The target was a DUF3718 domain-containing protein from Colwelliaceae.

Target sequence: MKVTYYIVFFVFTYTLLPTPSYAFNISKNICEYIAADDKKRLRKLLKQNRLKLRKLFTHISCNADNMLIFAAKRKTNKVGELLVKKLPKEVLKEHLAETESLSPEIATLIKERIK

Starting nanobody, numbered sequentially along the chain: QVQLQESGGGLVQAGGSLRLSCAASGRTLSDMSVGWFRQAPGTEREFVAAIIWPFGLTYYADSVKGRFTISIDKAKNTVYLQMNSLKPEDTAVYYCAAVSLSRGRGGAEYWGQGTQVTVSS

Folding the sequences together gives this model.
Amino acid sequence: MKVTYYIVFFVFTYTLLPTPSYAFNISKNICEYIAADDKKRLRKLLKQNRLKLRKLFTHISCNADNMLIFAAKRKTNKVGELLVKKLPKEVLKEHLAETESLSPEIATLIKERIK
Amino acid sequence: QVQLQESGGGLVQAGGSLRLSCAASGRTLSDMSVGWFRQAPGTEREFVAAIIWPFGLTYYADSVKGRFTISIDKAKNTVYLQMNSLKPEDTAVYYCAAVSLSRGRGGAEYWGQGTQVTVSS
């Protein structure tokens, strides 16, 4: 008696939903995505959790820096551009001088936004 | 510094309920992510539930969804875990943990001492 085995391999495409333990460390993950200039994962995290960068900015620091200064120090231009697009103009104005000393590229984007 | 103290553990029959409390002293939890973790003997610590306090966002492990509820009492600076429909496999030491959102990289994790939950069949 021969039993023919059909093994069906499902290619499990991970739905990019955060794992539950990931949610506990959400601020750590946000800072890691900024440090890696990973705009795609940062956008996905924001969308999945219904979070806005404006709200996060008032609560999250990375190595004692706010997200904008942290991106400027690390010269992470993709995430820097996203921050400049989404943060209030008053926040951008407040941080322009410090940002300019750290990243001329991000500071240029701020100047263009606040004109 | 934050000091976390769990309470509310104990022995309960399968199908029963317990409410765990995580009271914080030293500073408010209002700028923190607070979570519950558990560890049974011979296993790795596993995530149970979390609340991101400023946003009111809650998250649960698949094994506890629909049975457990995490909540906050701002006046008492306390996080609760309501555990309903308890099963023997929920038996573990439950730990409360907190991390500051304002120190998202390089910030310390604060841990309680744990409270034993035992679910008899």

All the structures and outcomes described here were computed, and none was measured at the bench.

## Step 1: L101I

The predicted binding verdict on L101I, in the binder's CDR3, was much worse than for the starting design. Leu101 had rested against the target's His59 and Ile60, whereas the variant could not be placed reliably. Isoleucine is just as large but branches nearer the backbone, so shape was probably the difficulty.

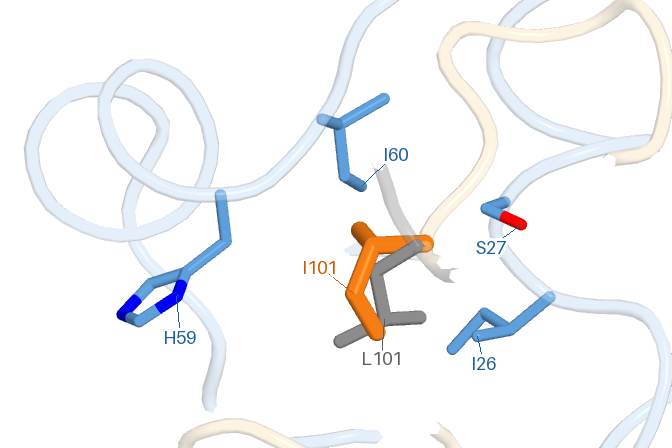
L101I laid onto the earlier pose near target Ile26, Ser27, His59 and Ile60, with the old side chain gray, the new one orange and target residues blue. Here and below, any dashes link polar atoms that lie close in one sampled model; the text follows the consensus of the predictions, so the two can differ.

## Step 2: S102R

Given S102R in CDR3, the binder was expected to bind better, and this became the best design so far. Ser102 had hydrogen-bonded through its backbone to the target's His59 and Ser61. Arginine instead lay against His59 and bonded to the backbone of Thr58, perhaps profiting from its longer reach.

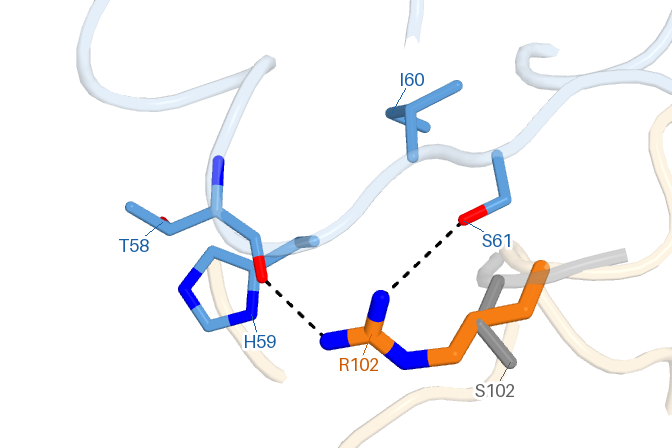
S102R beside target Thr58, His59, Ile60 and Ser61.

## Step 3: V99L

With V99L in CDR3, the modelled grip was far weaker, so valine stayed. Val99 had touched the target's Phe24, and the leucine variant found no convincing pose. I suspect there was no room for an extra carbon beside that ring.

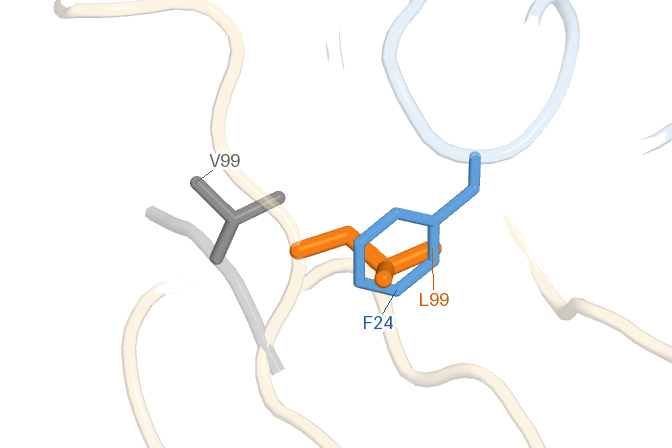
V99L superimposed on the earlier pose, with target Phe24.

## Step 4: G106F

Honestly, the G106F mutant looked like a large step backward in the prediction. Gly106 in CDR3 had made no lasting target contact, so lost contacts did not explain why the pose became uncertain. The loop may have needed glycine's flexibility or small size.

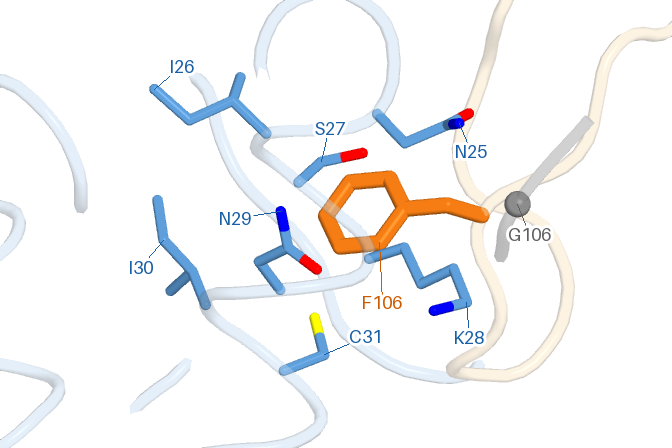
G106F laid onto the earlier pose, alongside target Asn25 through Cys31.

## Step 5: L101V

For L101V, the computed binding verdict was far worse. In the best design so far, Leu101 touched the target's Ser27, His59 and Ile60 and shared a backbone hydrogen bond with Ser61. Valine gave no dependable pose, and since it is beta-branched like isoleucine, that branching again seemed the likely cause.

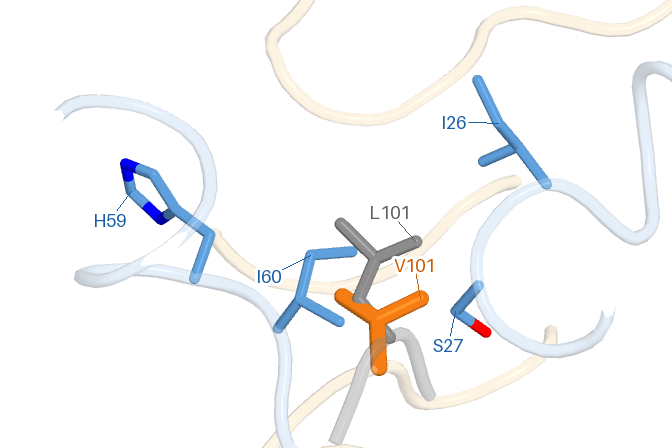
L101V overlaid on the earlier pose near target Ile26, Ser27, His59 and Ile60.

## Step 6: D31N

Once given D31N in CDR1, the binder was predicted to bind better, and the edit was kept. Asp31 had lacked a steady partner, but asparagine settled against the target's His59 and hydrogen-bonded to its side chain and backbone. An amide can donate hydrogen bonds where a carboxylate only accepts them, which plausibly explained the gain.

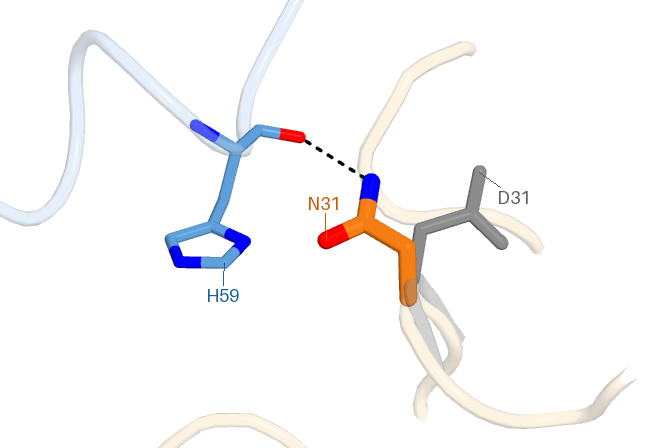
D31N next to target His59.

## Step 7: R103V

With R103V in CDR3, the binder gripped better in the model, making this the best design so far. Arg103 had only grazed the target's Ser61. Valine nestled against Ser27 and Cys31 while its backbone paired with those of Ser61 and Asn63. That close fit apparently outweighed losses nearby: binder Leu101 and Gly104 gave up their backbone bonds to Ser61, and binder Arg105 left Asn63.

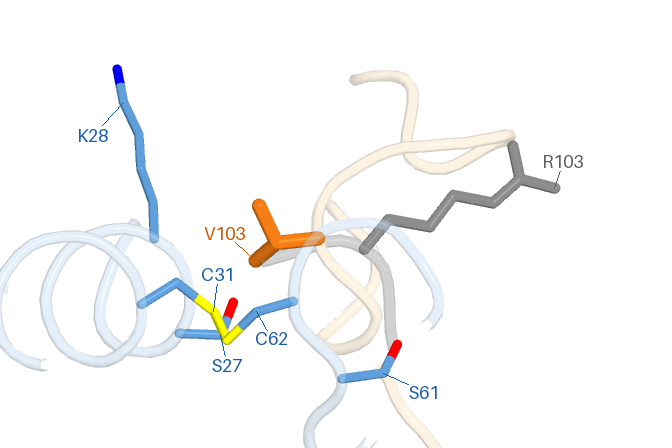
R103V among target Ser27, Lys28, Cys31, Ser61 and Cys62.

## Step 8: F55M

Frankly, the F55M mutant looked like a setback for predicted binding, and it was dropped. Phe55 in CDR2 had covered the target's Leu51, Lys55, Leu56 and His59, while methionine reached only Lys55 and Leu56. Amid other shifts, binder Asn31 lost its packing against His59 and binder Leu57 left Leu51. A slender chain seemed unable to replace a broad ring.

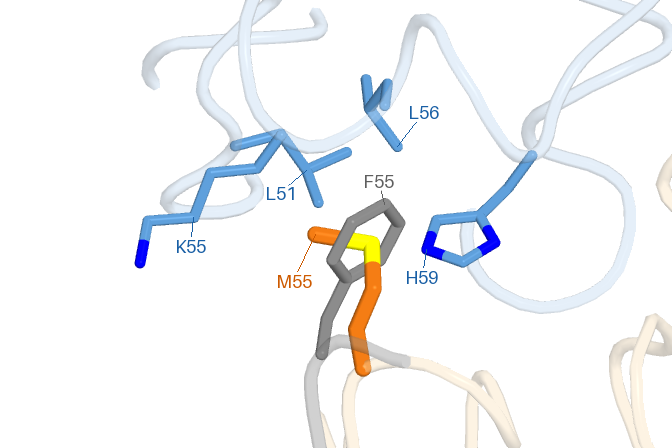
F55M with target Leu51, Lys55, Leu56 and His59.

## Step 9: E109D

The verdict on E109D in CDR3 was that predicted binding held steady, so the edit was not adopted. Glu109 had merely brushed the target's Asn25, and the shorter aspartate made no consistent contact. That marginal touch probably contributed little.

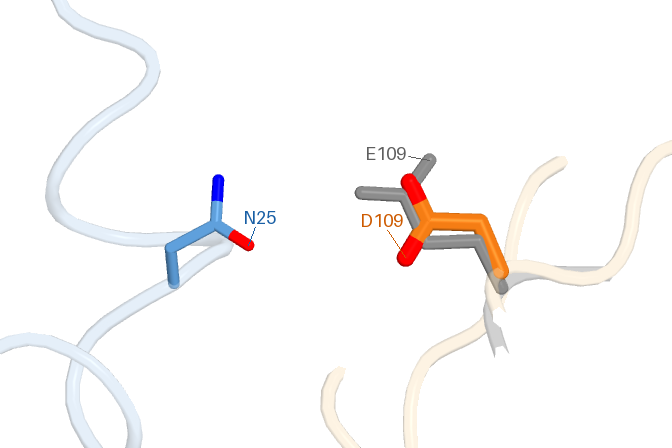
E109D near target Asn25.

## Step 10: F55N

Given F55N, the binder was expected to bind far worse. Phenylalanine had spanned the target's Leu51, Lys55, Leu56 and His59, but with asparagine no trustworthy pose emerged. A small polar amide was presumably an even poorer match than methionine for this largely nonpolar patch.

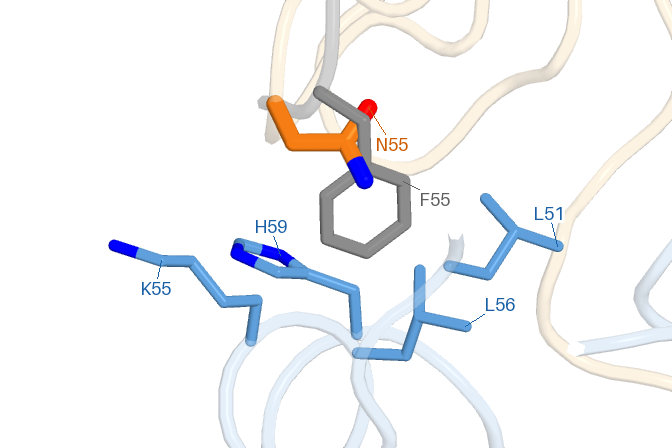
F55N amid target Leu51, Lys55, Leu56 and His59.

## Step 11: R102Q

With R102Q, the computed grip was about the same, and arginine stayed. By now Arg102 leaned on the target's Ser61 while still bonding to the Thr58 backbone. Glutamine kept only the Ser61 contact, and binder Val103 picked up target Lys28. Neither the positive charge nor the Thr58 bond therefore seemed essential.

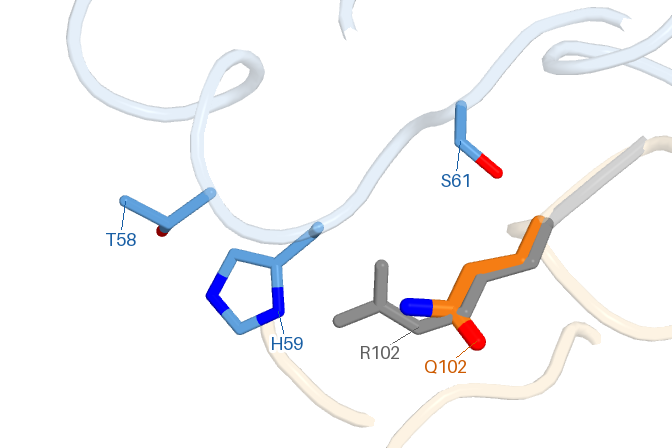
R102Q beside target Thr58, His59 and Ser61.

## Step 12: S33I

The S33I mutant honestly looked like an improvement in predicted binding, and it became the best design so far. Ser33 in CDR1 had touched the target's Phe24 and hydrogen-bonded to its backbone. Isoleucine gave up that bond but covered both Ala23 and Phe24. Binder Phe47 also exchanged target Ser21 for those residues, and binder Tyr59 reached Ile26, although Leu101 left target Ser27. Fuller nonpolar packing around Phe24 probably repaid the lost bond.

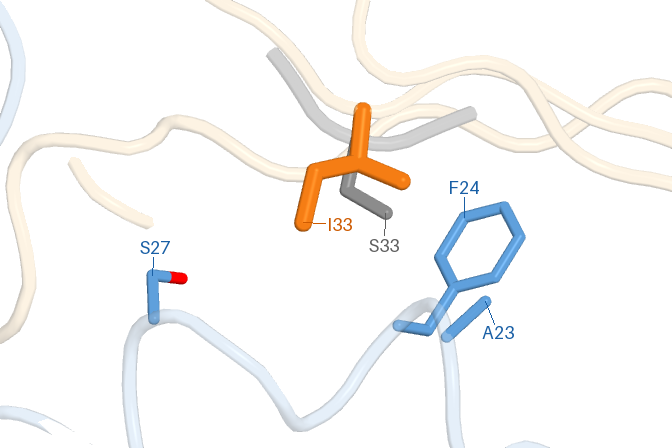
S33I with target Ala23, Phe24 and Ser27.

## Step 13: L57I

For L57I in CDR2, the modelled binding verdict was essentially unchanged, and leucine was retained. Either isomer touched the target's Leu51. Binder Phe47 lost its packing with target Ala23, as did binder Tyr59 with Asn49, at no evident cost. This position appeared less particular about branching than position 101.

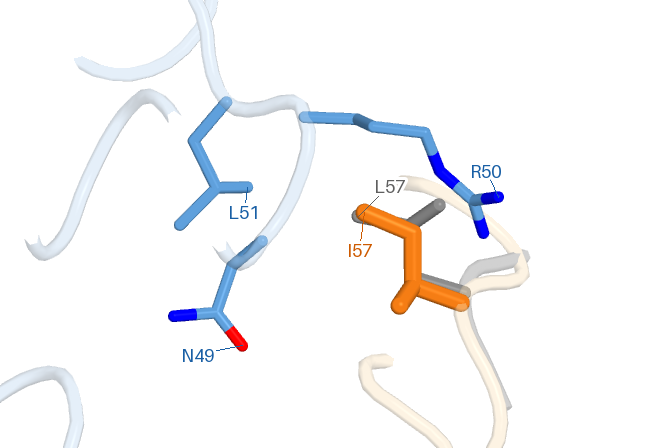
L57I near target Asn49, Arg50 and Leu51.

## Step 14: Y59L

Given Y59L in CDR2, the binder was predicted to bind worse. Tyr59 had lain against the target's Ala23, Ile26 and Asn49, with a hydrogen bond to Asn49. Leucine held on to Ala23 alone. Both the ring's reach and its hydroxyl may have mattered, but this edit removed them together.

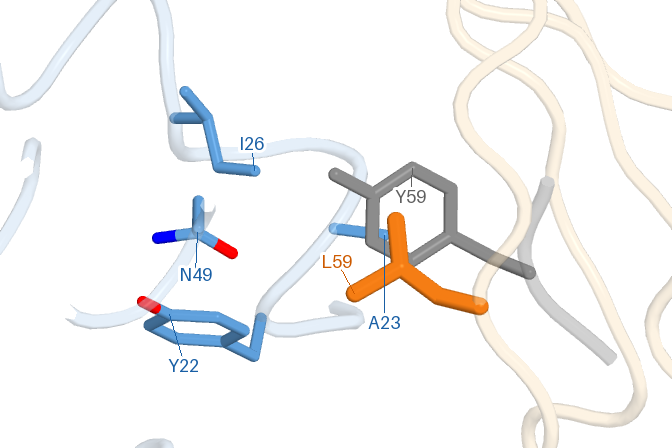
Y59L among target Tyr22, Ala23, Ile26 and Asn49.

## Step 15: G104N

With G104N in CDR3, the predicted grip hardly moved, so glycine stayed. Both residues only skimmed the target's Asn63. The backbone of binder Arg105 gained a hydrogen bond to Asn63, without apparent benefit.

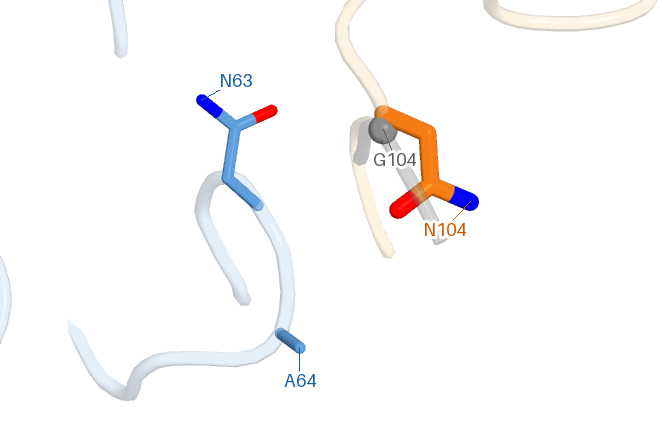
G104N beside target Asn63 and Ala64.

## Step 16: L101I

Tried again on the best design so far, L101I frankly looked like a big step backward in the model. Isoleucine touched the target's His59 just as leucine had, so its own contacts did not explain the drop. However, binder Asn31 lost its packing against His59 and its bond to that residue's backbone, and binder Phe47 left target Ala23. The altered branching may have unsettled the surrounding fit.

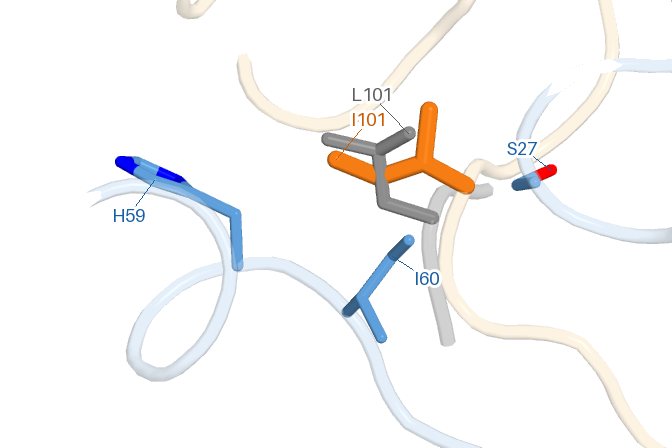
L101I with target Ser27, His59 and Ile60.

## Step 17: R105G

The verdict on R105G in CDR3 was no real change in computed binding, and it was not carried forward. Arg105 no longer had a stable target contact, and glycine made none either, suggesting the side chain was dispensable. Binder Phe47 lost touch with target Pro20 without a clear penalty.

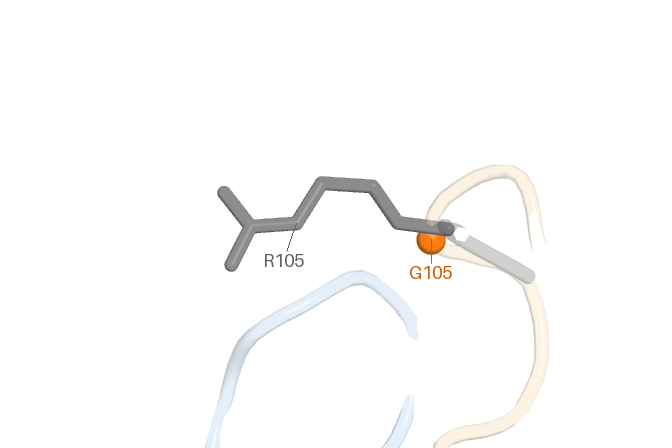
R105G with the old binder laid onto the new pose and no target residue near enough to draw.

## The final design

The best design overall came from step 12 and carried D31N, S33I, S102R and R103V. It was predicted to bind far better than the starting nanobody, with a confidently modelled interface.

Final sequence: QVQLQESGGGLVQAGGSLRLSCAASGRTLSNMIVGWFRQAPGTEREFVAAIIWPFGLTYYADSVKGRFTISIDKAKNTVYLQMNSLKPEDTAVYYCAAVSLRVGRGGAEYWGQGTQVTVSS

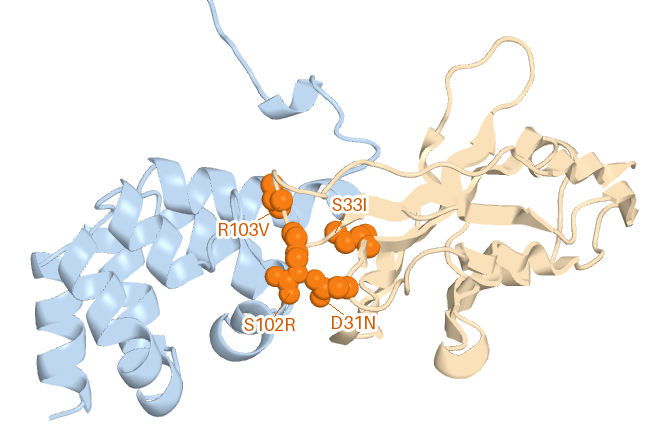
The whole final complex, with the target pale blue, the binder pale orange and the side chains changed from the start as orange spheres.

## What this target wants

The predictions favored a snug nonpolar enclosure for the target's Phe24, built from binder Ile33, Ala50, Ala97 and Val99 and the framework's Phe37 and Phe47. In CDR2 they favored aromatics: Phe55 across target Leu51, Lys55, Leu56 and His59, and Tyr59 against target Ala23, Ile26 and Asn49. Either leucine or isoleucine served at binder position 57.

The target's His59 was best met by the binder's Pro54, a hydrogen-bonding amide at 31 and leucine at 101. A long polar side chain suited 102, and a compact valine suited 103, where the backbone paired with target Ser61 and Asn63.

The models argued against beta-branching at binder position 101, extra bulk at 99, phenylalanine in place of Gly106, and losing the ring at 55 or 59. The edits tried at 104, 105 and 109, which had little target contact by then, made little predicted difference.